# Substitutions in a nanobody against XCC3453

The target is the UPF0250 protein XCC3453 from *Xanthomonas campestris* pv. *campestris*.

Target sequence: MEISSDNPDHGFQFPGTFELSAMGTAERGLETELPRLLAATGVELLEESISWKHSSSGKYVSVRIGFRADTREQFDSAHQALREHPEVKWTL

Starting nanobody, numbered sequentially along the chain: EVQLVESGGGLVQPGRSLTLSCAASGFTVSDNLMGWYRQAPGKQRELVAAIIDDLTKYADSVKGRFTISRDNAKNSIYLQMNSLRPEDTALYYCAKVRSNGYSLGDESAAEYWGQGTQVTVSS

Predicted complex (target, then binder):
Amino acid sequence: MEISSDNPDHGFQFPGTFELSAMGTAERGLETELPRLLAATGVELLEESISWKHSSSGKYVSVRIGFRADTREQFDSAHQALREHPEVKWTL
Amino acid sequence: EVQLVESGGGLVQPGRSLTLSCAASGFTVSDNLMGWYRQAPGKQRELVAAIIDDLTKYADSVKGRFTISRDNAKNSIYLQMNSLRPEDTALYYCAKVRSNGYSLGDESAAEYWGQGTQVTVSS
Repeated sequence: MEISSDNPDHGFQFPGTFELSAMGTAERGLETELPRLLAATGVELLEESISWKHSSSGKYVSVRIGFRADTREQFDSAHQALREHPEVKWTL
Repeated sequence: EVQLVESGGGLVQPGRSLTLSCAASGFTVSDNLMGWYRQAPGKQRELVAAIIDDLTKYADSVKGRFTISRDNAKNSIYLQMNSLRPEDTALYYCAKVRSNGYSLGDESAAEYWGQGTQVTVSS
């Protein structure tokens, strides 16, 4: 399940299941570190939803993490944690 | 000087297809995160699709219908839009995206914008 940016405050239902993606520098351990960072914000990870894909050049990795959040504030904190990581280039 | 020039917009009926093109100059598309955004009247610009290397991401509303691609030899990116709907009506912008952790969903993520190309889907 993916969250659309078309309606950032509307259409979110809490508590609920959400997904965030982050892309950043490969070979920096993002595949394991970003799920840990997300869990540290208090969201419940959906461990079987965690996946990653490396770019063909080998320079980048995109990590996709599903999680449950009880409130908008909890969701926002999870997103912010990913955004602040120095190796993360973008989030969605 | 960075420039992004979009083309390919037009008026089409629902269910039809369009291909948007964005020619870039002043930087190399292959080295950068690029995106398509769109702005409907009264709304902020929203992400449609983004690409770096072969990694892509799409807004939920277009997933399965739109495909972003790039042609490094032409220093260009494209947006293939299939199964167009009236709610896809918007000004479509090509963007060079910052590589500093901004959310792609936030229009402040883009560093440079093109002028936009209008897509209108109407009976």

All structures and outcomes here are computed predictions, untested by experiment.

## 1. D53→E

Binder D53, in CDR2, hydrogen-bonds to target S55 and S57. Lengthening it to glutamate is predicted to stabilize the complex, and this variant becomes the working design. E53 keeps those bonds, adds others to the backbone of target S56 and S57, and touches Y60. The extra methylene probably brings the carboxylate within better reach of this loop.

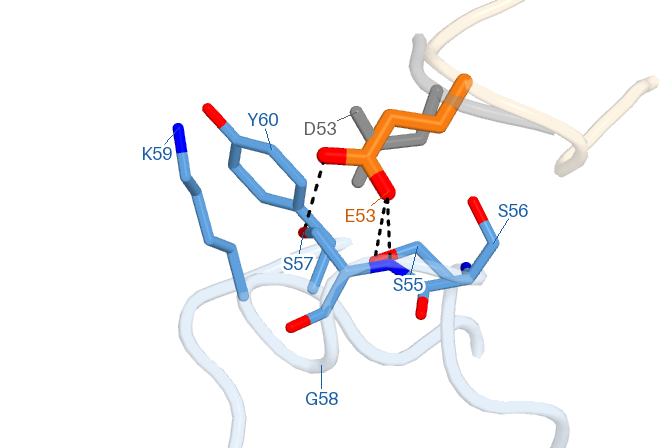
D53→E beside target S55 to Y60, with the old side chain gray, the new one orange and target residues blue. These views use one predicted model apiece and draw its polar contacts as dashes; the discussion ignores those that don't recur across predictions.

## 2. L33→V and D54→L

Binder L33, in CDR1, rests on target W90, while binder D54 touches target S55 and hydrogen-bonds to the S56 backbone. With both substitutions, predicted binding is much weaker, and neither is kept. V33 still meets W90, but L54 trades the serines for target K53. Losing the polar contact may be responsible, although this step cannot separate the substitutions.

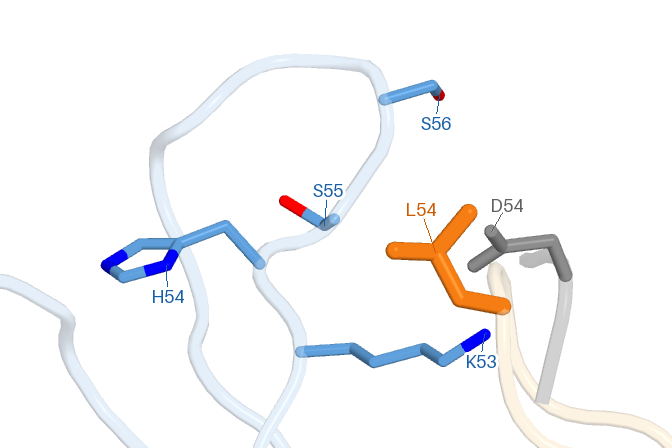
D54→L near target K53 to S56, with the old binder overlaid on the new pose.

## 3. L55→H

Binder L55 lies against target K53, S55, Y60 and S62. Histidine comes out far behind in the prediction, so leucine stays. The binder shifts, and H55 retains only K53 and S62. A flat, polar ring probably fits this surface less well than an aliphatic chain.

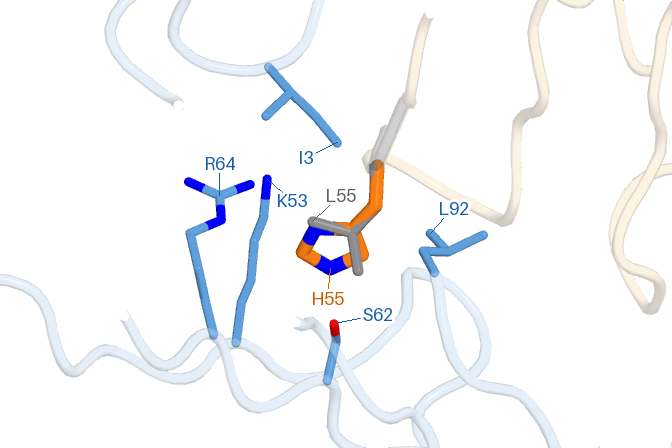
L55→H near target K53, S62 and R64, with the old binder overlaid on the new pose.

## 4. I52→F

Binder I52 touches the rings of target Y60 and W90. Phenylalanine is far inferior by the score and is dropped. F52 meets target M23 and Y60 but misses W90, and binder E53 loses Y60. The bulkier side chain may disturb the local fit.

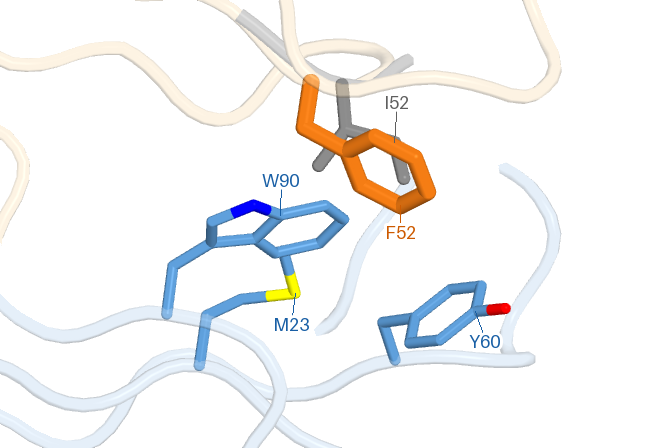
I52→F among target M23, Y60 and W90.

## 5. L33→M

This step changes only binder L33, which leans on target W90. Methionine comes out ahead in the prediction and joins E53 in the working design. M33 touches the same tryptophan, so the contacts do not explain the gain, though a flexible, unbranched chain might settle more easily against the ring.

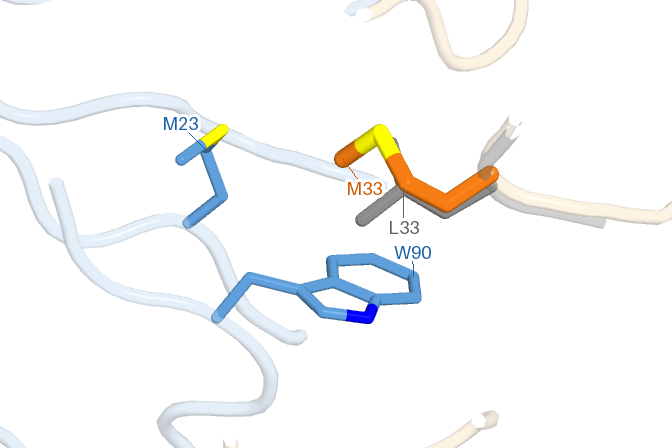
L33→M beside target M23 and W90.

## 6. S103→H

Binder S103, in CDR3, only grazes target H79, R83 and T91. Histidine leaves predicted binding about the same, and serine is retained. H103 sits against H79 and T91, but this fuller contact apparently adds little.

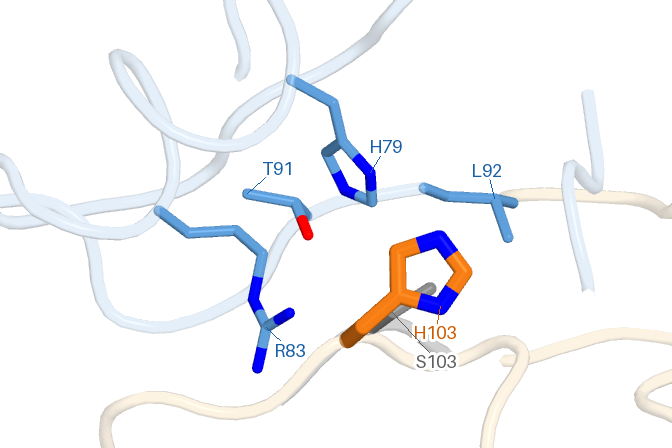
S103→H near target H79, R83 and T91.

## 7. D54→L and S103→W

Binder D54 holds the target loop at S55 and S56, whereas binder S103 brushes target H79, R83 and T91. The paired substitutions are predicted to destabilize the complex greatly and are discarded. W103 contacts H79. L54 still touches S56, but neither it nor binder E53 bonds to that residue's backbone. Suspicion falls on D54→L, shared with step 2, although it is not tested alone.

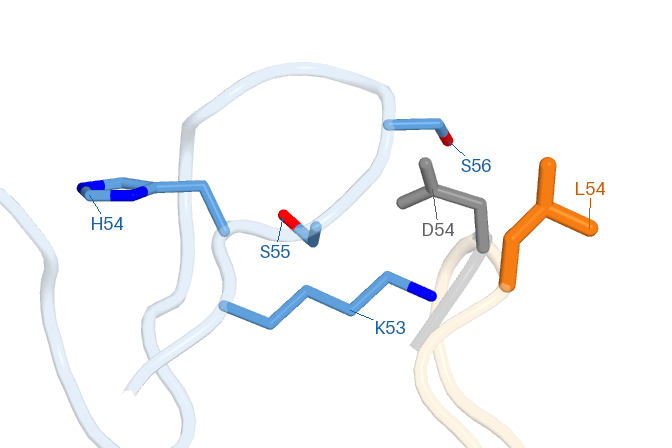
D54→L beside target K53, H54, S55 and S56.

## 8. I52→D

Aspartate replaces binder I52, the neighbor of target Y60 and W90. The variant falls far behind in the prediction, and isoleucine remains. No reliable bound arrangement emerges, so new contacts cannot be assigned. Burying a charge against aromatic rings is a plausible cost.

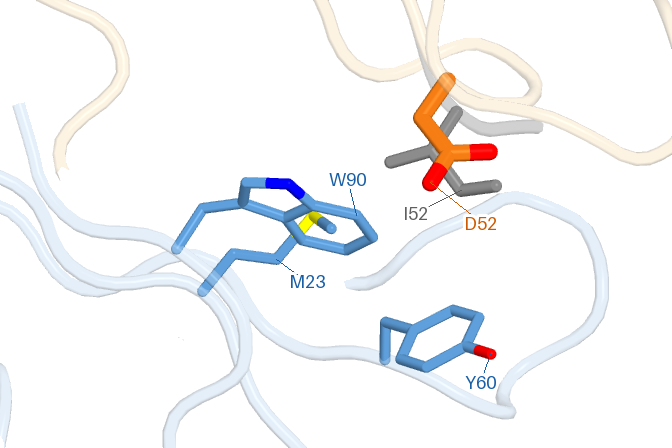
I52→D with target M23, Y60 and W90.

## 9. S103→R

Binder S103, at the fringe of target H79, R83 and T91, becomes arginine. The variant is level with the working design by the score and is not adopted. R103 lies along H79 and R83, again suggesting that added contact here matters little.

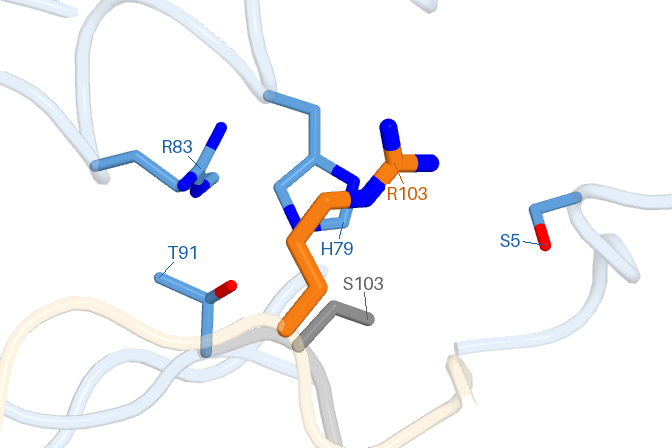
S103→R near target H79, R83 and T91.

## 10. L104→V

Binder L104 nestles against target W90 and L92, and its backbone pairs with that of T91. Predicted binding is much weaker with valine, so leucine is kept. V104 preserves these contacts, while binder L55 loses target Y60 and binder K57 loses target M23 and S62. The shorter chain may fill the space less well, but its own contacts do not explain so large a loss.

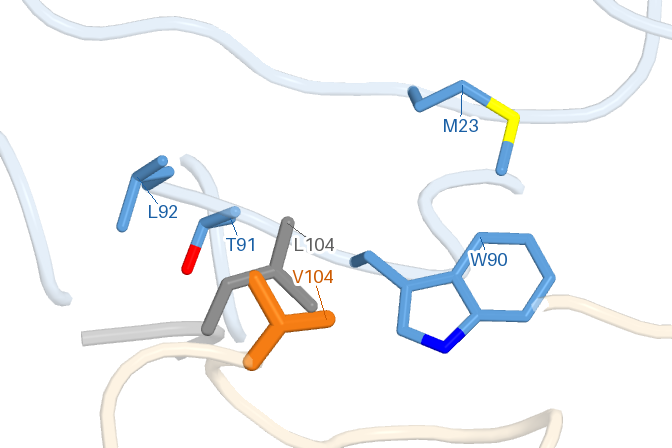
L104→V beside target W90, T91 and L92.

## 11. L55→D

Binder L55, spanning target K53, S55, Y60 and S62, becomes aspartate. This is predicted to destabilize the complex severely and is not carried forward. D55 hydrogen-bonds to S62 and forms a salt bridge with target R64, yet binder I52 loses Y60 and binder L47 loses target L92. The new polar bonds apparently cannot repay the lost packing.

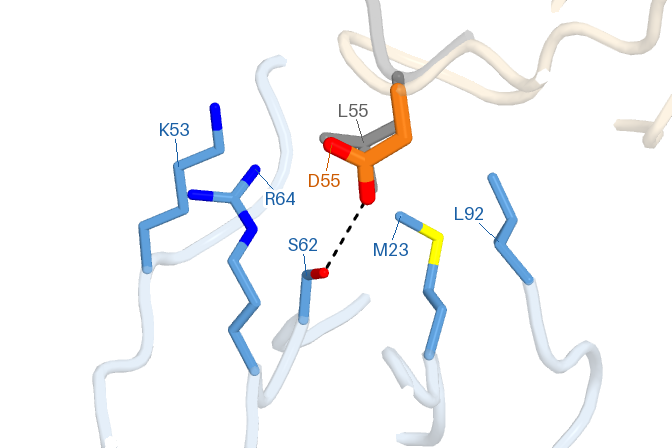
L55→D near target K53, S62 and R64, with the old binder overlaid on the new pose.

## 12. E53→T

Binder E53 hydrogen-bonds along target S55 to S57 and touches Y60. Threonine is inferior by the score, so glutamate stays. T53 keeps only the Y60 contact, probably because it is too short, and lacks the carboxylate, to engage the loop.

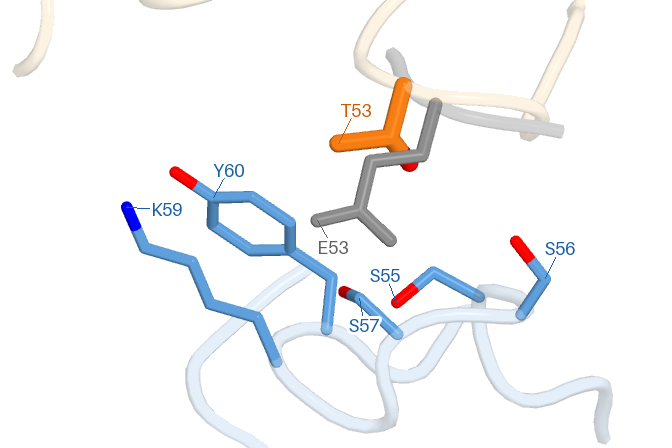
E53→T beside target S55, S56, S57 and Y60.

## 13. M33→A and Y102→K

Binder M33 contacts target W90, and binder Y102 pairs through its backbone with target K89 and T91. Together the substitutions make little difference to predicted binding, and the working design stands. A33 still touches W90. K102 keeps the pairing, lies against target R83, and hydrogen-bonds to the backbone of R83, H85 and V88. Both substitutions may be neutral, or a gain from lysine may offset a loss from alanine.

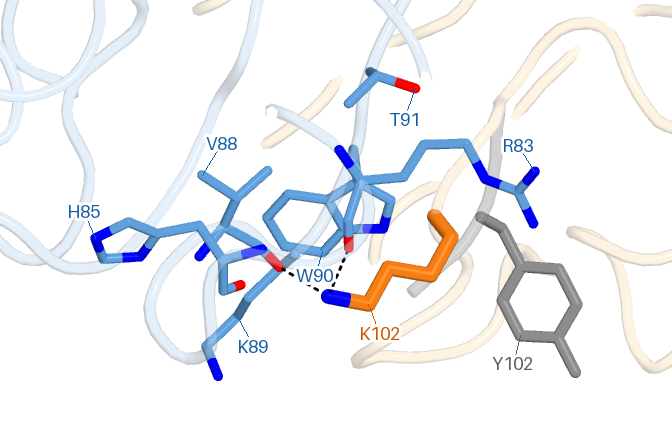
Y102→K among target R83, H85, V88, K89 and T91.

## 14. Y102→L and L104→E

Binder Y102 and L104 make backbone bonds to the target strand at K89 and T91, and L104 also covers target W90 and L92. The variant comes out far behind in the prediction and is set aside. The binder shifts and both residues lose their backbone pairing: L102 meets W90, while E104 forms a salt bridge with target R83. Charging a hydrophobic anchor is the likelier cause, but neither substitution is isolated.

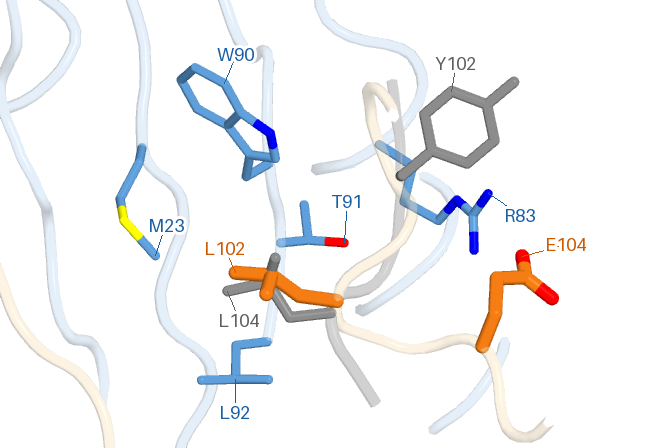
Y102→L and L104→E near target R83, W90, T91 and L92, with the old binder overlaid on the new pose.

## 15. S103→E

Glutamate replaces binder S103, which scarcely reaches target H79, R83 and T91. The prediction is essentially unchanged, and serine stays. E103 touches H79 and forms a salt bridge with R83, perhaps worth little because water competes for both charges.

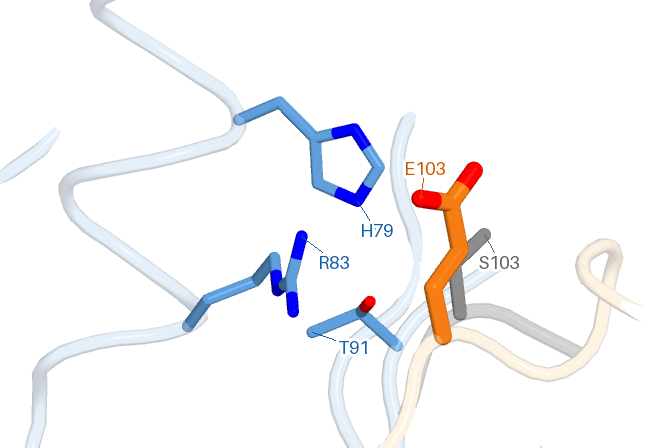
S103→E beside target H79, R83 and T91.

## 16. D54→S and L55→I

Binder D54 engages target S55 and S56, and binder L55 meets target K53, S55, Y60 and S62. The pair roughly ties with the working design by the score and is not kept. S54 preserves the bond to the S56 backbone and bonds to K53 through its own backbone, while I55 touches S55 and S62. A small polar residue followed by an aliphatic one seems to suffice.

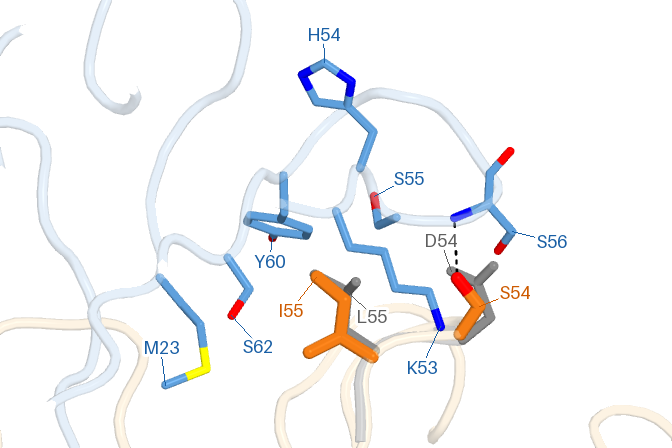
D54→S and L55→I near target K53, S55, S56, Y60 and S62.

## 17. S99→P and Y102→K

Binder S99 skims target K89 and W90, while binder Y102 pairs with the backbone of target K89 and T91. Predicted binding is stronger, and both substitutions enter the working design. P99 makes only light contact. K102 keeps the pairing and again bonds to the backbone of target R83, H85 and V88, and binder E53 gains a bond to target S56. Lysine's ammonium group suits backbone carbonyls, and proline may stiffen CDR3, but neither can be credited alone.

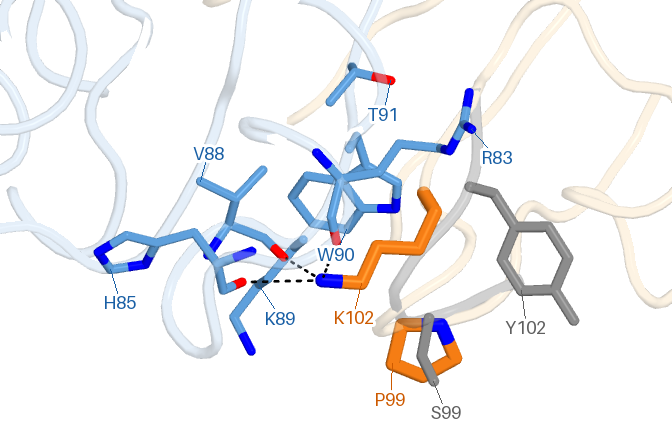
S99→P and Y102→K near target R83, H85, V88, K89 and W90.

## The final design and what the target favors

The best design carries L33→M, D53→E, S99→P and Y102→K. It comes out far ahead of the start in the prediction, with a confidently modelled interface.

Final sequence: EVQLVESGGGLVQPGRSLTLSCAASGFTVSDNMMGWYRQAPGKQRELVAAIIEDLTKYADSVKGRFTISRDNAKNSIYLQMNSLRPEDTALYYCAKVRPNGKSLGDESAAEYWGQGTQVTVSS

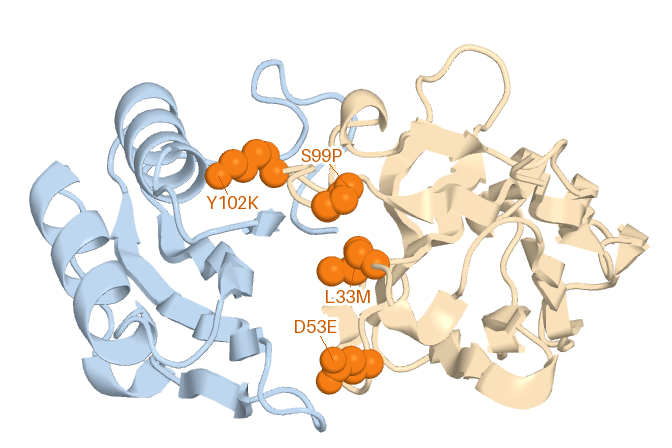
The final complex, with the target pale blue, the binder pale orange and the substituted side chains as orange spheres.

The predictions favor nonpolar, nonaromatic side chains over target Y60, W90 and L92: binder M33, I52, L55 and L104. At the target's S55 to S57 loop, they favor glutamate at binder position 53 and probably a small hydrogen-bonding residue at 54.

In CDR3, they favor keeping the backbone of binder residues 101, 102 and 104 paired with target K89 and T91, along with the combination of P99 and K102. Binder position 103 accepts histidine or either charge without predicted benefit.

The predictions argue against an aromatic ring or an acid at binder positions 52 and 55, threonine at 53 and valine at 104. On evidence from paired substitutions only, they also disfavor leucine at 54 and glutamate at 104. A salt bridge gained at the expense of hydrophobic packing appears to be a poor trade on this surface.